# A nanobody against an autophagy-related protein from Euplotes crassus

The site on this Euplotes crassus autophagy-related protein mixes nonpolar patches with charged side chains, spread over helices and loops. A nanobody has to cover the greasy parts without stranding polar groups, which pay a price for leaving water. All structures here are models, and whether a replacement strengthens, weakens or preserves binding is judged by computation, not experiment.

Target sequence: MHSYKNQNPSFEKRRKDCAKVLEKFPDKVPVVCEIKEDSDLPSMEKNMFLLPTAMTAAEFNYIIRKRMKLDETKCLYIFVKSKYLLKADSVMAEVYALRKDLDGYLYVTIAEESTTGSQIC

Starting nanobody: EVQLVESGGGQVETGGSLRLSCQASGSTSSIRFMAWFRQRPGKEREFVATIVSAEGTTTYGSSVKGRFTISRDNAKSTVYLQMNSLKPEDTAVYYCYAGSAPSDSWGQGTQVTVSS

Predicted complex (target, then binder):
């Protein structure tokens, strides 16, 4: 696994970096997007996103799909804390307020299939 | 640091209206957005509405869209939630939230009870 925290092990540095991002971009939420282990999804060159607070999970899914160059027939699922599937109408401000990490980033995991049966396509 | 105080909660009949207020104090210039969440009995805290400080853009949870309106008064550092056409399912503790840099803040909550 090539998780952001493994590549950036200092909590204090991550917290300070995130705080600077939040100050510079007051209308955005900082999201780290990681591909689930064992996934066949293509890699992304950049996995850090600055998303408008009003953006929905459906809109975020669209952005991820474009960045991965996935065709429209493939489904993509977004999880928070490797467990909670985001519903299509969830708003990023909501998700951030409830699920952000202590370092200030919102960590999400993406996969091509869901064990809960919900889909954002 | 930001402190939030909610007010305006109470008891109301189905179909009625209430207006909640949330007054922010402290480092209010650091607030990036304000939001309302609620916690219904036996449920997790859920999103109700948000307003972005810079542009005033608003977004609503699907269960309240069309019935609730979030607004702000920057001169008073206050955000409001106008709740119309209230249903028993809206019974909850309502919490104000401020997304601030470097940290966020929650209010203590105000109870709204909608009787049938």
């Amino acid at each position: 696994m090539h998780s952001y925290k493994n590549q950036n092990p200092s909590f204090e540095k991550r917290r300070k970096d995130c705080a600077k991002v939040l100050e510079k971009f007051p209308d955005k939420v900082p999201v780290v997007c990681e591909i689930k282990e064992d996934s066949d999804l293509p890699s992304m060159e950049k996995n850090m996103f600055l998303l408008p607070t009003a953006m929905t999970a459906a809109e975020f899914n669209y952005i991820i799909r474009k960045r991965m160059k996935l065709d429209e027939t493939k489904c993509l699922y977004i999880f928070v804390k490797s467990k909670y599937l985001l519903k299509a109408d969830s708003v990023m401000a909501e998700v951030y307020a409830l699920r952000k990490d202590l370092d200030g980033y919102l960590y999400v995991t993406i996969a091509e299939e869901s064990t809960t049966g919900s889909q954002i396509c | 640091e930001v402190q939030l105080v909610e007010s305006g909660g109470g008891q109301v009949e189905t179909g009625g209206s209430l207006r909640l207020s949330c007054q922010a104090s402290g480092s209010t210039s650091s607030i990036r957005f304000m939001a309302w969440f609620r916690q219904r009995p036996g449920k997790e805290r859920e999103f109700v509405a948000t307003i972005v400080s810079a542009e005033g853009t608003t977004t609503y949870g699907s269960s309240v869209k069309g019935r609730f309106t979030i607004s702000r008064d920057n001169a008073k550092s206050t955000v409001y939630l106008q709740m119309n056409s209230l249903k028993p399912e809206d019974t909850a503790v309502y919490y104000c939230y401020a997304g601030s840099a470097p940290s966020d803040s929650w209010g203590q909550g105000t109870q709204v009870t909608v009787s049938s």

Numbering is sequential along each chain and follows no antibody scheme. Replacements are always in the binder, and each variant is built on the current lead, initially the starting design.

## Contacts across the three CDRs

Adding R32L to the binder should make binding far weaker. In CDR1, Arg32 lies against the target's Leu22 and Pro26 and hydrogen bonds to the backbone of Pro26 and Lys28. Leucine cannot make those bonds, which may be why the variant has no reliable docked structure.

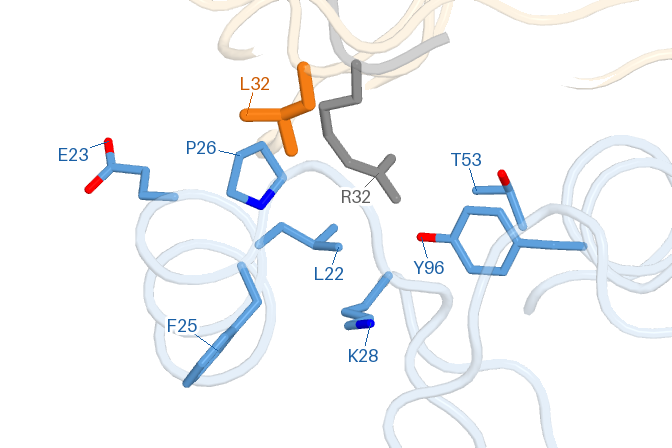
R32L near the target's Leu22, Pro26 and Lys28, with the old side chain gray, the new one orange and target residues blue. Only one of the repeated predictions is pictured each time, with dashes for its possible hydrogen bonds; the text follows the consensus of the predictions, so the two can differ.

With Y97N, the binder may well bind much less avidly. The CDR3 ring of Tyr97 covers the target's Ala97. Asparagine offers little nonpolar surface in its place, and no convincing complex forms.

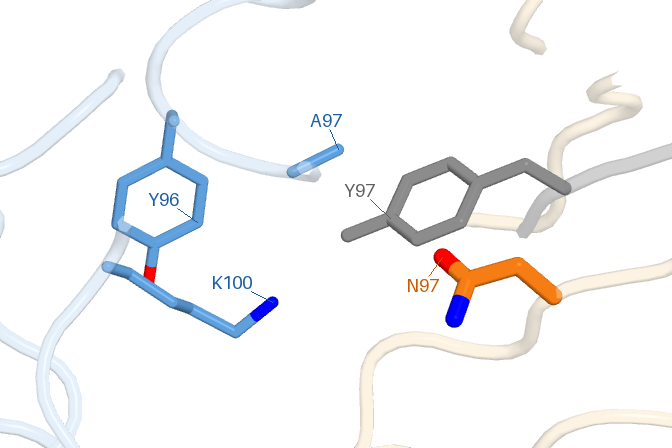
Y97N near the target's Tyr96, Ala97 and Lys100.

The binder bearing T50E is predicted to engage the target far less tightly than the current lead. Thr50 in CDR2 only grazes the target's Ala93. Glutamate leaves the docking uncertain, plausibly because it brings a longer, charged group toward a nonpolar spot.

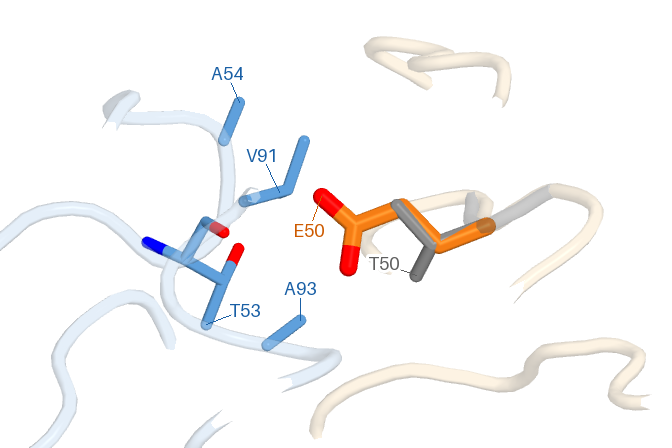
T50E laid onto the earlier design's pose, near the target's Val91 and Ala93.

For variant F33W/G99L, predicted affinity increases, and it becomes the current lead. In CDR1, Trp33 keeps the phenylalanine's contacts with the target's Thr53 and Ala93 and adds Tyr96. In CDR3, Leu99 also reaches that tyrosine, where glycine had no steady partner. Extra nonpolar coverage is a likely benefit, though neither replacement can be credited alone.

Elsewhere, binder Phe47 gains a backbone hydrogen bond to target Glu94, and binder Pro102 meets target Arg15. Binder Arg32 loses the target's Leu22 and Lys28, and binder Trp106 leaves target Ala97.

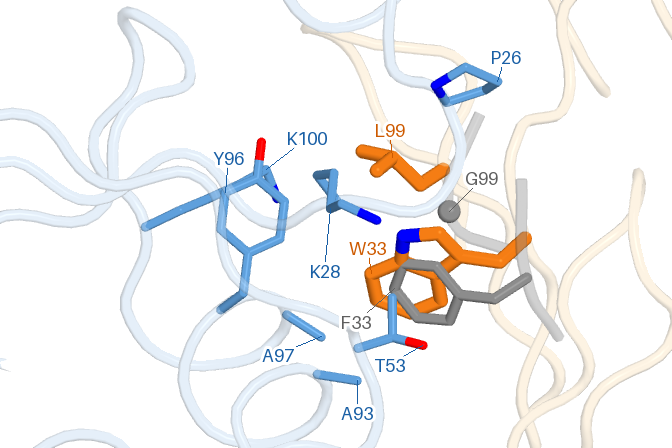
F33W/G99L near the target's Thr53, Ala93 and Tyr96.

## CDR1 and the target surface around Leu22 and Ala93

The R32Y mutant should bind less avidly than the current lead. Arg32 now rests only on the target's Pro26. Tyrosine adds Leu22, and binder Trp106 regains target Ala97, but the ring makes no hydrogen bond. More packing alone seems of little use here.

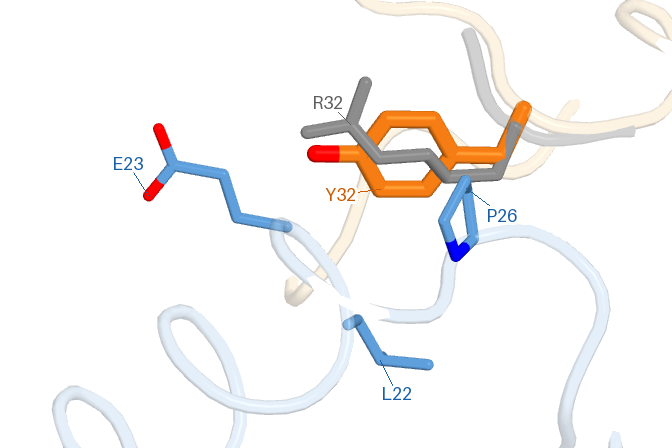
R32Y near the target's Leu22, Glu23 and Pro26.

When R32N is modeled, the complex is stabilized, and this variant becomes the current lead. Asn32 keeps the packing on the target's Pro26 and adds hydrogen bonds to the backbone of Leu22 and Pro26. A short amide appears well suited to these exposed main-chain groups.

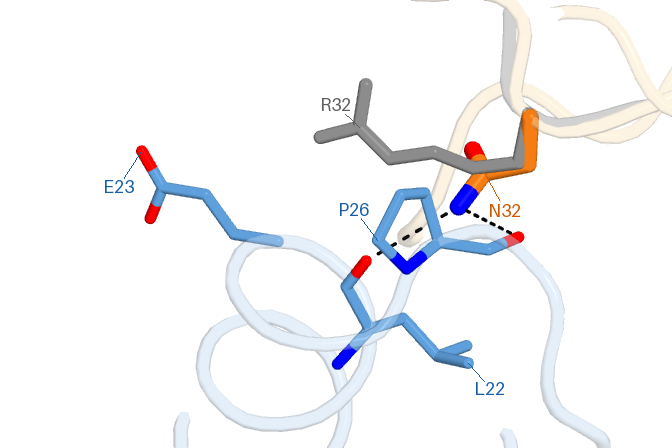
R32N near the target's Leu22 and Pro26.

Adding A101I should make binding weaker. In the neighboring CDR3, Ala101 touches the target's Leu22, while isoleucine spreads over Ala19, Leu22 and Glu23. The added contacts do not explain the setback, though a branched side chain may sit awkwardly against this helix.

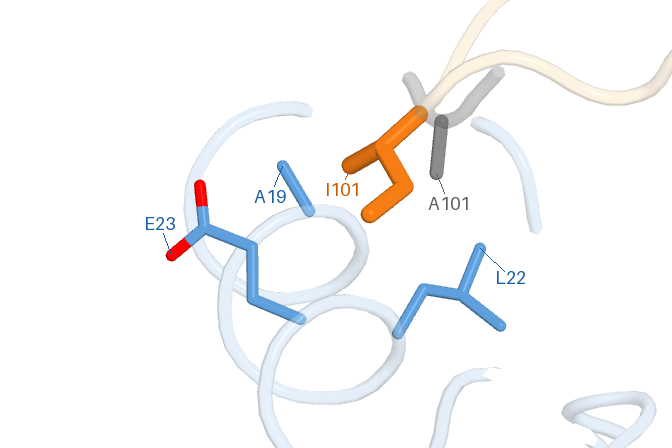
A101I near the target's Ala19, Leu22 and Glu23.

With W33V, the binder may well lose much of its avidity for the target. Trp33 spans the target's Thr53, Ala93 and Tyr96. Valine is probably too small to bridge them, and the model settles on no dependable arrangement.

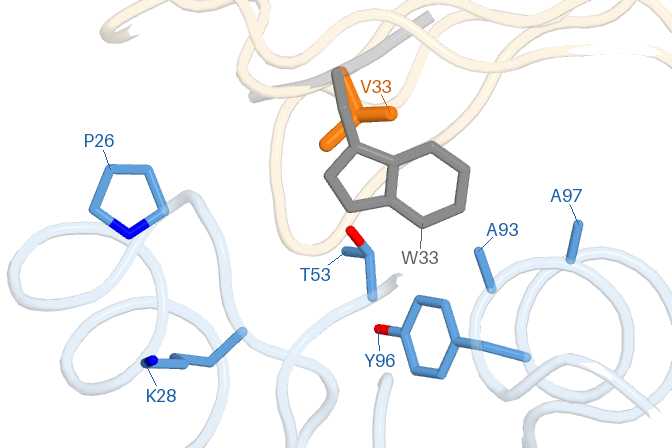
W33V near the target's Thr53, Ala93 and Tyr96.

## CDR3 beside the target's Arg15

The binder bearing S103T is expected to engage the target about as tightly as the current lead, which stays in place. Ser103 hydrogen bonds to the target's Arg15, whereas threonine only brushes it. That bond seems to contribute little.

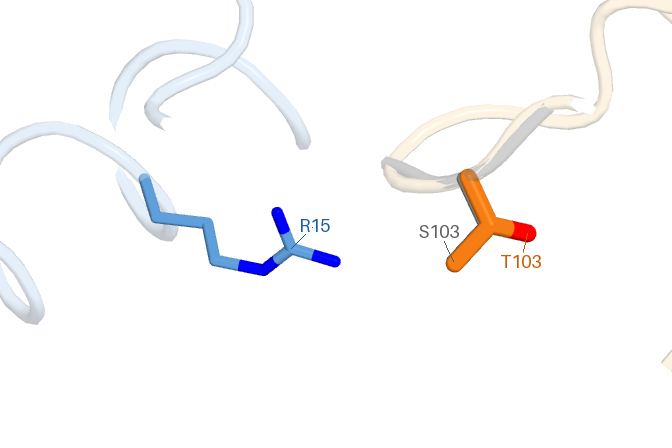
S103T near the target's Arg15.

For variant P102R, computed affinity rises, making it the current lead. Pro102 lies on the target's Arg15 and Ala19, whereas Arg102 forms a backbone hydrogen bond with Arg15. Binder Ser103 gives up its own bond, and binder Ala101 gains the target's Ala19 and Glu23. Two arginines have no charge attraction, so the benefit may come from releasing proline's constraint on the loop.

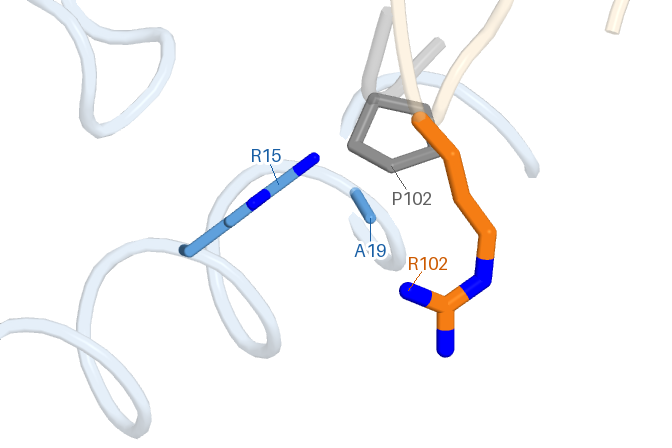
P102R near the target's Arg15 and Ala19.

## CDR3 and CDR1 around the target's Tyr96

The N32S/L99A mutant should bind less avidly than the current lead. Ser32 still touches the target's Pro26, but bonds to its backbone instead of that of Leu22. Ala99 loses the leucine's contact with target Tyr96. Binder Val52 and Ala101 leave target Asp27 and Ala19 respectively, while binder Trp106 regains target Ala97. Either shortening could be responsible.

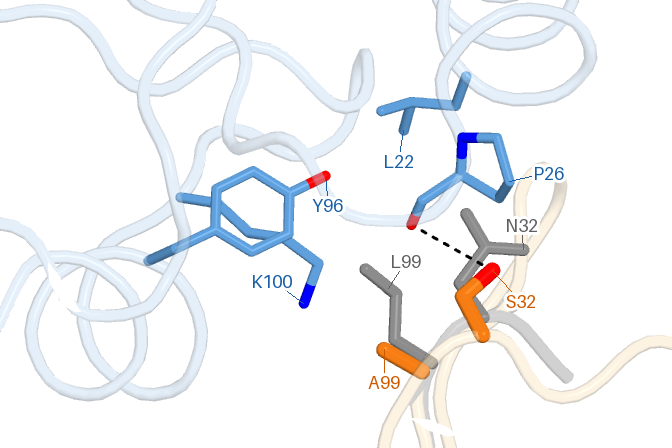
N32S/L99A near the target's Leu22, Pro26 and Tyr96.

When L99W is modeled, the complex is strongly destabilized. Leu99 rests against the target's Tyr96, but with tryptophan no trustworthy binding mode emerges. The indole is probably too bulky for the space.

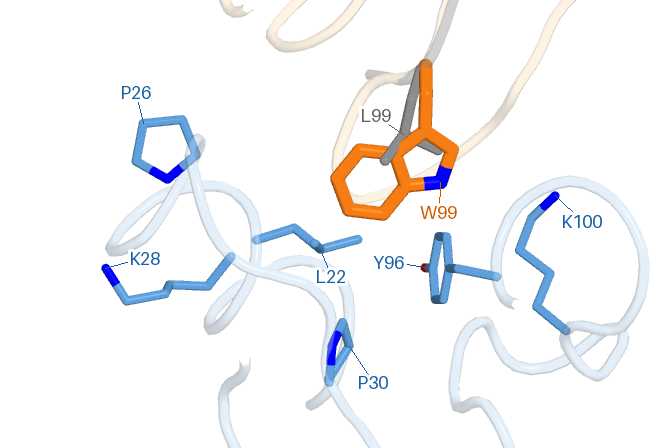
L99W laid onto the earlier design's pose, near the target's Leu22, Tyr96 and Lys100.

Adding W33F/T59D should make binding much weaker. In the current lead, Trp33 contacts the target's Val29, Thr53 and Ala93, and Thr59 in CDR2 contacts its Ala54 and Val91. The variant cannot be placed with confidence. Phenylalanine docks in the starting design, so a charge beside nonpolar residues is a reasonable suspect, but the two effects are not separated.

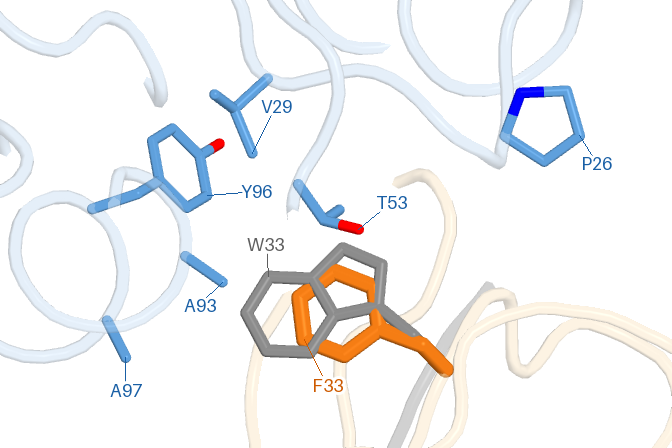
W33F laid onto the earlier design's pose, near the target's Val29, Thr53 and Ala93.

With L99Y, the binder may well bind far less avidly. Tyr99 keeps the leucine's contact with the target's Tyr96, adds a hydrogen bond to it and reaches Leu22. However, binder Asn32 shifts its backbone bond from target Leu22 to Pro26, binder Phe47 loses its bond to target Glu94, and binder Val52 leaves target Asp27. The ring seems to fit at the expense of the wider interface.

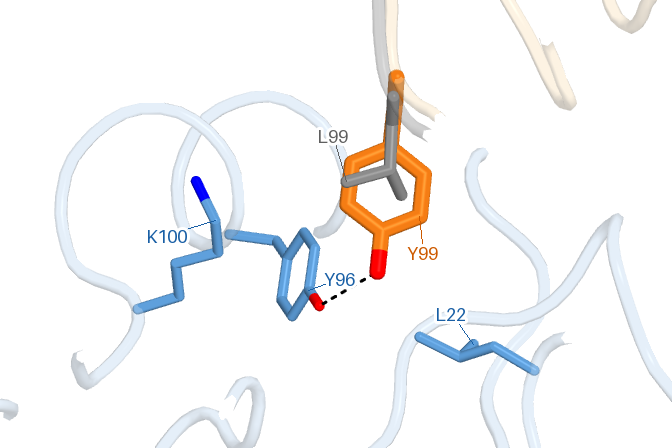
L99Y near the target's Leu22, Tyr96 and Lys100.

## The CDR3 tip and the target's Arg15–Glu23 helix

The binder bearing S100W is predicted to engage the target less tightly than the current lead. Ser100 just skims the target's Leu22. Tryptophan finds no lasting partner, and binder Ala101 loses target Ala19, suggesting that the bulk disturbs the loop for no return.

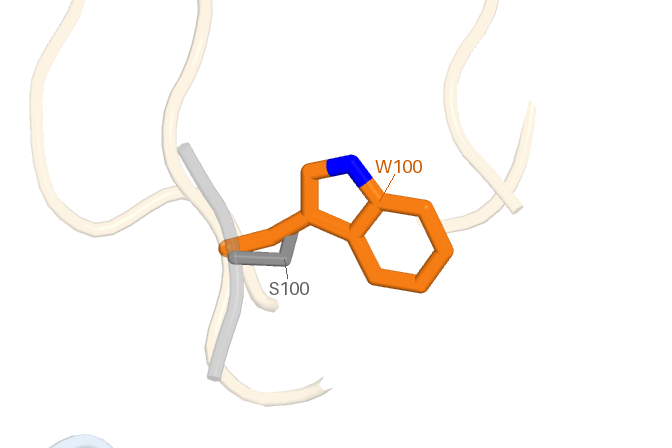
S100W, with no target residue close enough to be drawn.

For variant R102S, predicted affinity roughly matches that of the current lead, which is retained. The backbone hydrogen bond to the target's Arg15 fades to a glancing contact. Neither that bond nor the arginine side chain appears essential, consistent with the earlier gain coming from removing proline.

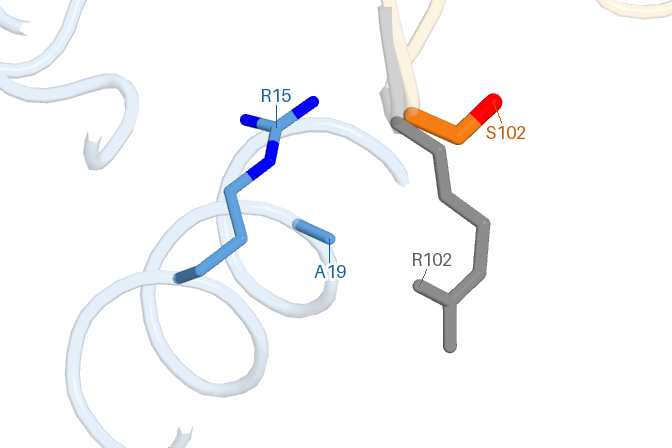
R102S near the target's Arg15 and Ala19.

## The loop contacts at target Pro26, Lys100 and Thr53

The N32Y mutant should bind far less avidly than the current lead. Tyrosine lies across the target's Leu22, Glu23 and Pro26 but lacks the asparagine's bond to the Leu22 backbone. Binder Ala101 also loses target Leu22 and Glu23, so the ring may be displacing CDR3.

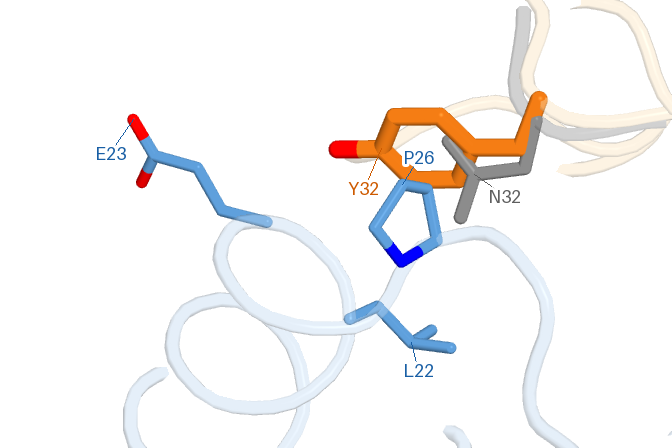
N32Y near the target's Leu22, Glu23 and Pro26.

When Y97N/S100A is modeled, the complex is severely destabilized, with no credible docking. In the current lead, Tyr97 covers the target's Ala97 and hydrogen bonds to its Lys100, while Ser100 hardly meets target Leu22. Y97N alone was similarly damaging in the starting design, making it the likelier cause.

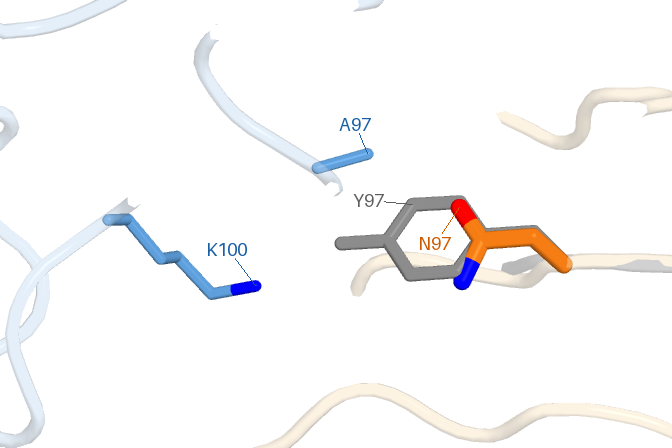
Y97N near the target's Ala97 and Lys100.

Adding W33Y should make binding weaker. Tyrosine keeps the target's Thr53 and Ala93 but loses Val29, and binder Phe47 loses its backbone bond to target Glu94. A single ring apparently fills this site less well than indole.

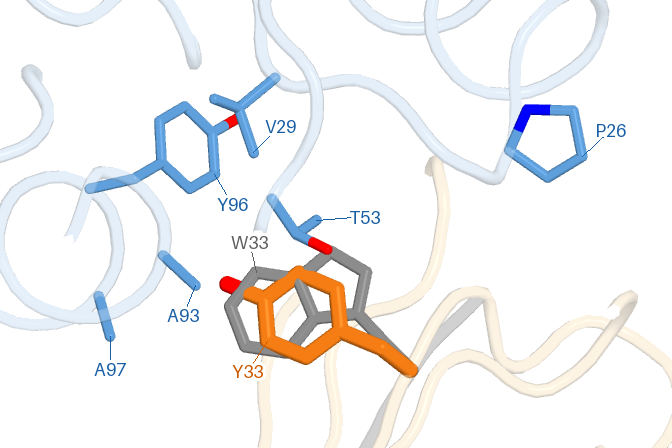
W33Y near the target's Val29, Thr53 and Ala93.

## What the site asks of a binder

The best design carries R32N/F33W/G99L/P102R. It is predicted to bind far better than the starting nanobody, with a confidently modeled interface.

Final sequence: EVQLVESGGGQVETGGSLRLSCQASGSTSSINWMAWFRQRPGKEREFVATIVSAEGTTTYGSSVKGRFTISRDNAKSTVYLQMNSLKPEDTAVYYCYALSARSDSWGQGTQVTVSS

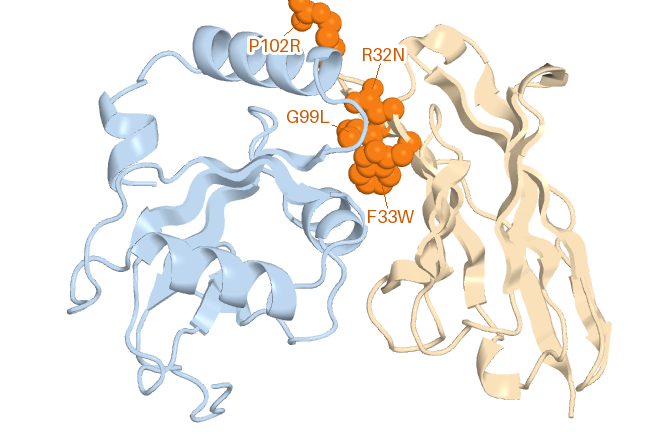
The final complex, with the target pale blue, the binder pale orange and side chains that differ from the start as orange spheres.

The predictions favor tryptophan at binder position 33, over the target's Val29, Thr53 and Ala93, and tyrosine at 97, against its Ala97 and Lys100. Binder position 32 does best with a compact amide that bonds to the target backbone near Leu22. Position 99 suits a medium aliphatic side chain beside target Tyr96. Binder positions 100 and 101 do better small, 102 takes arginine or serine in preference to proline, and 103 accepts serine or threonine.

The binder's Phe37, Phe47 and Trp106 provide framework packing across the target's Val91, Glu94, Ala97 and Leu98. Binder Glu44 and Asp104 form salt bridges with target Arg99 and Lys100 respectively. None of these binder residues is varied, so their importance is untested.

The models disfavor leucine or tyrosine at binder position 32, aromatic rings at 99, smaller side chains at 33 or 97, and an acid at 50 or possibly 59. They favor added contact only where it leaves the surrounding interface well seated.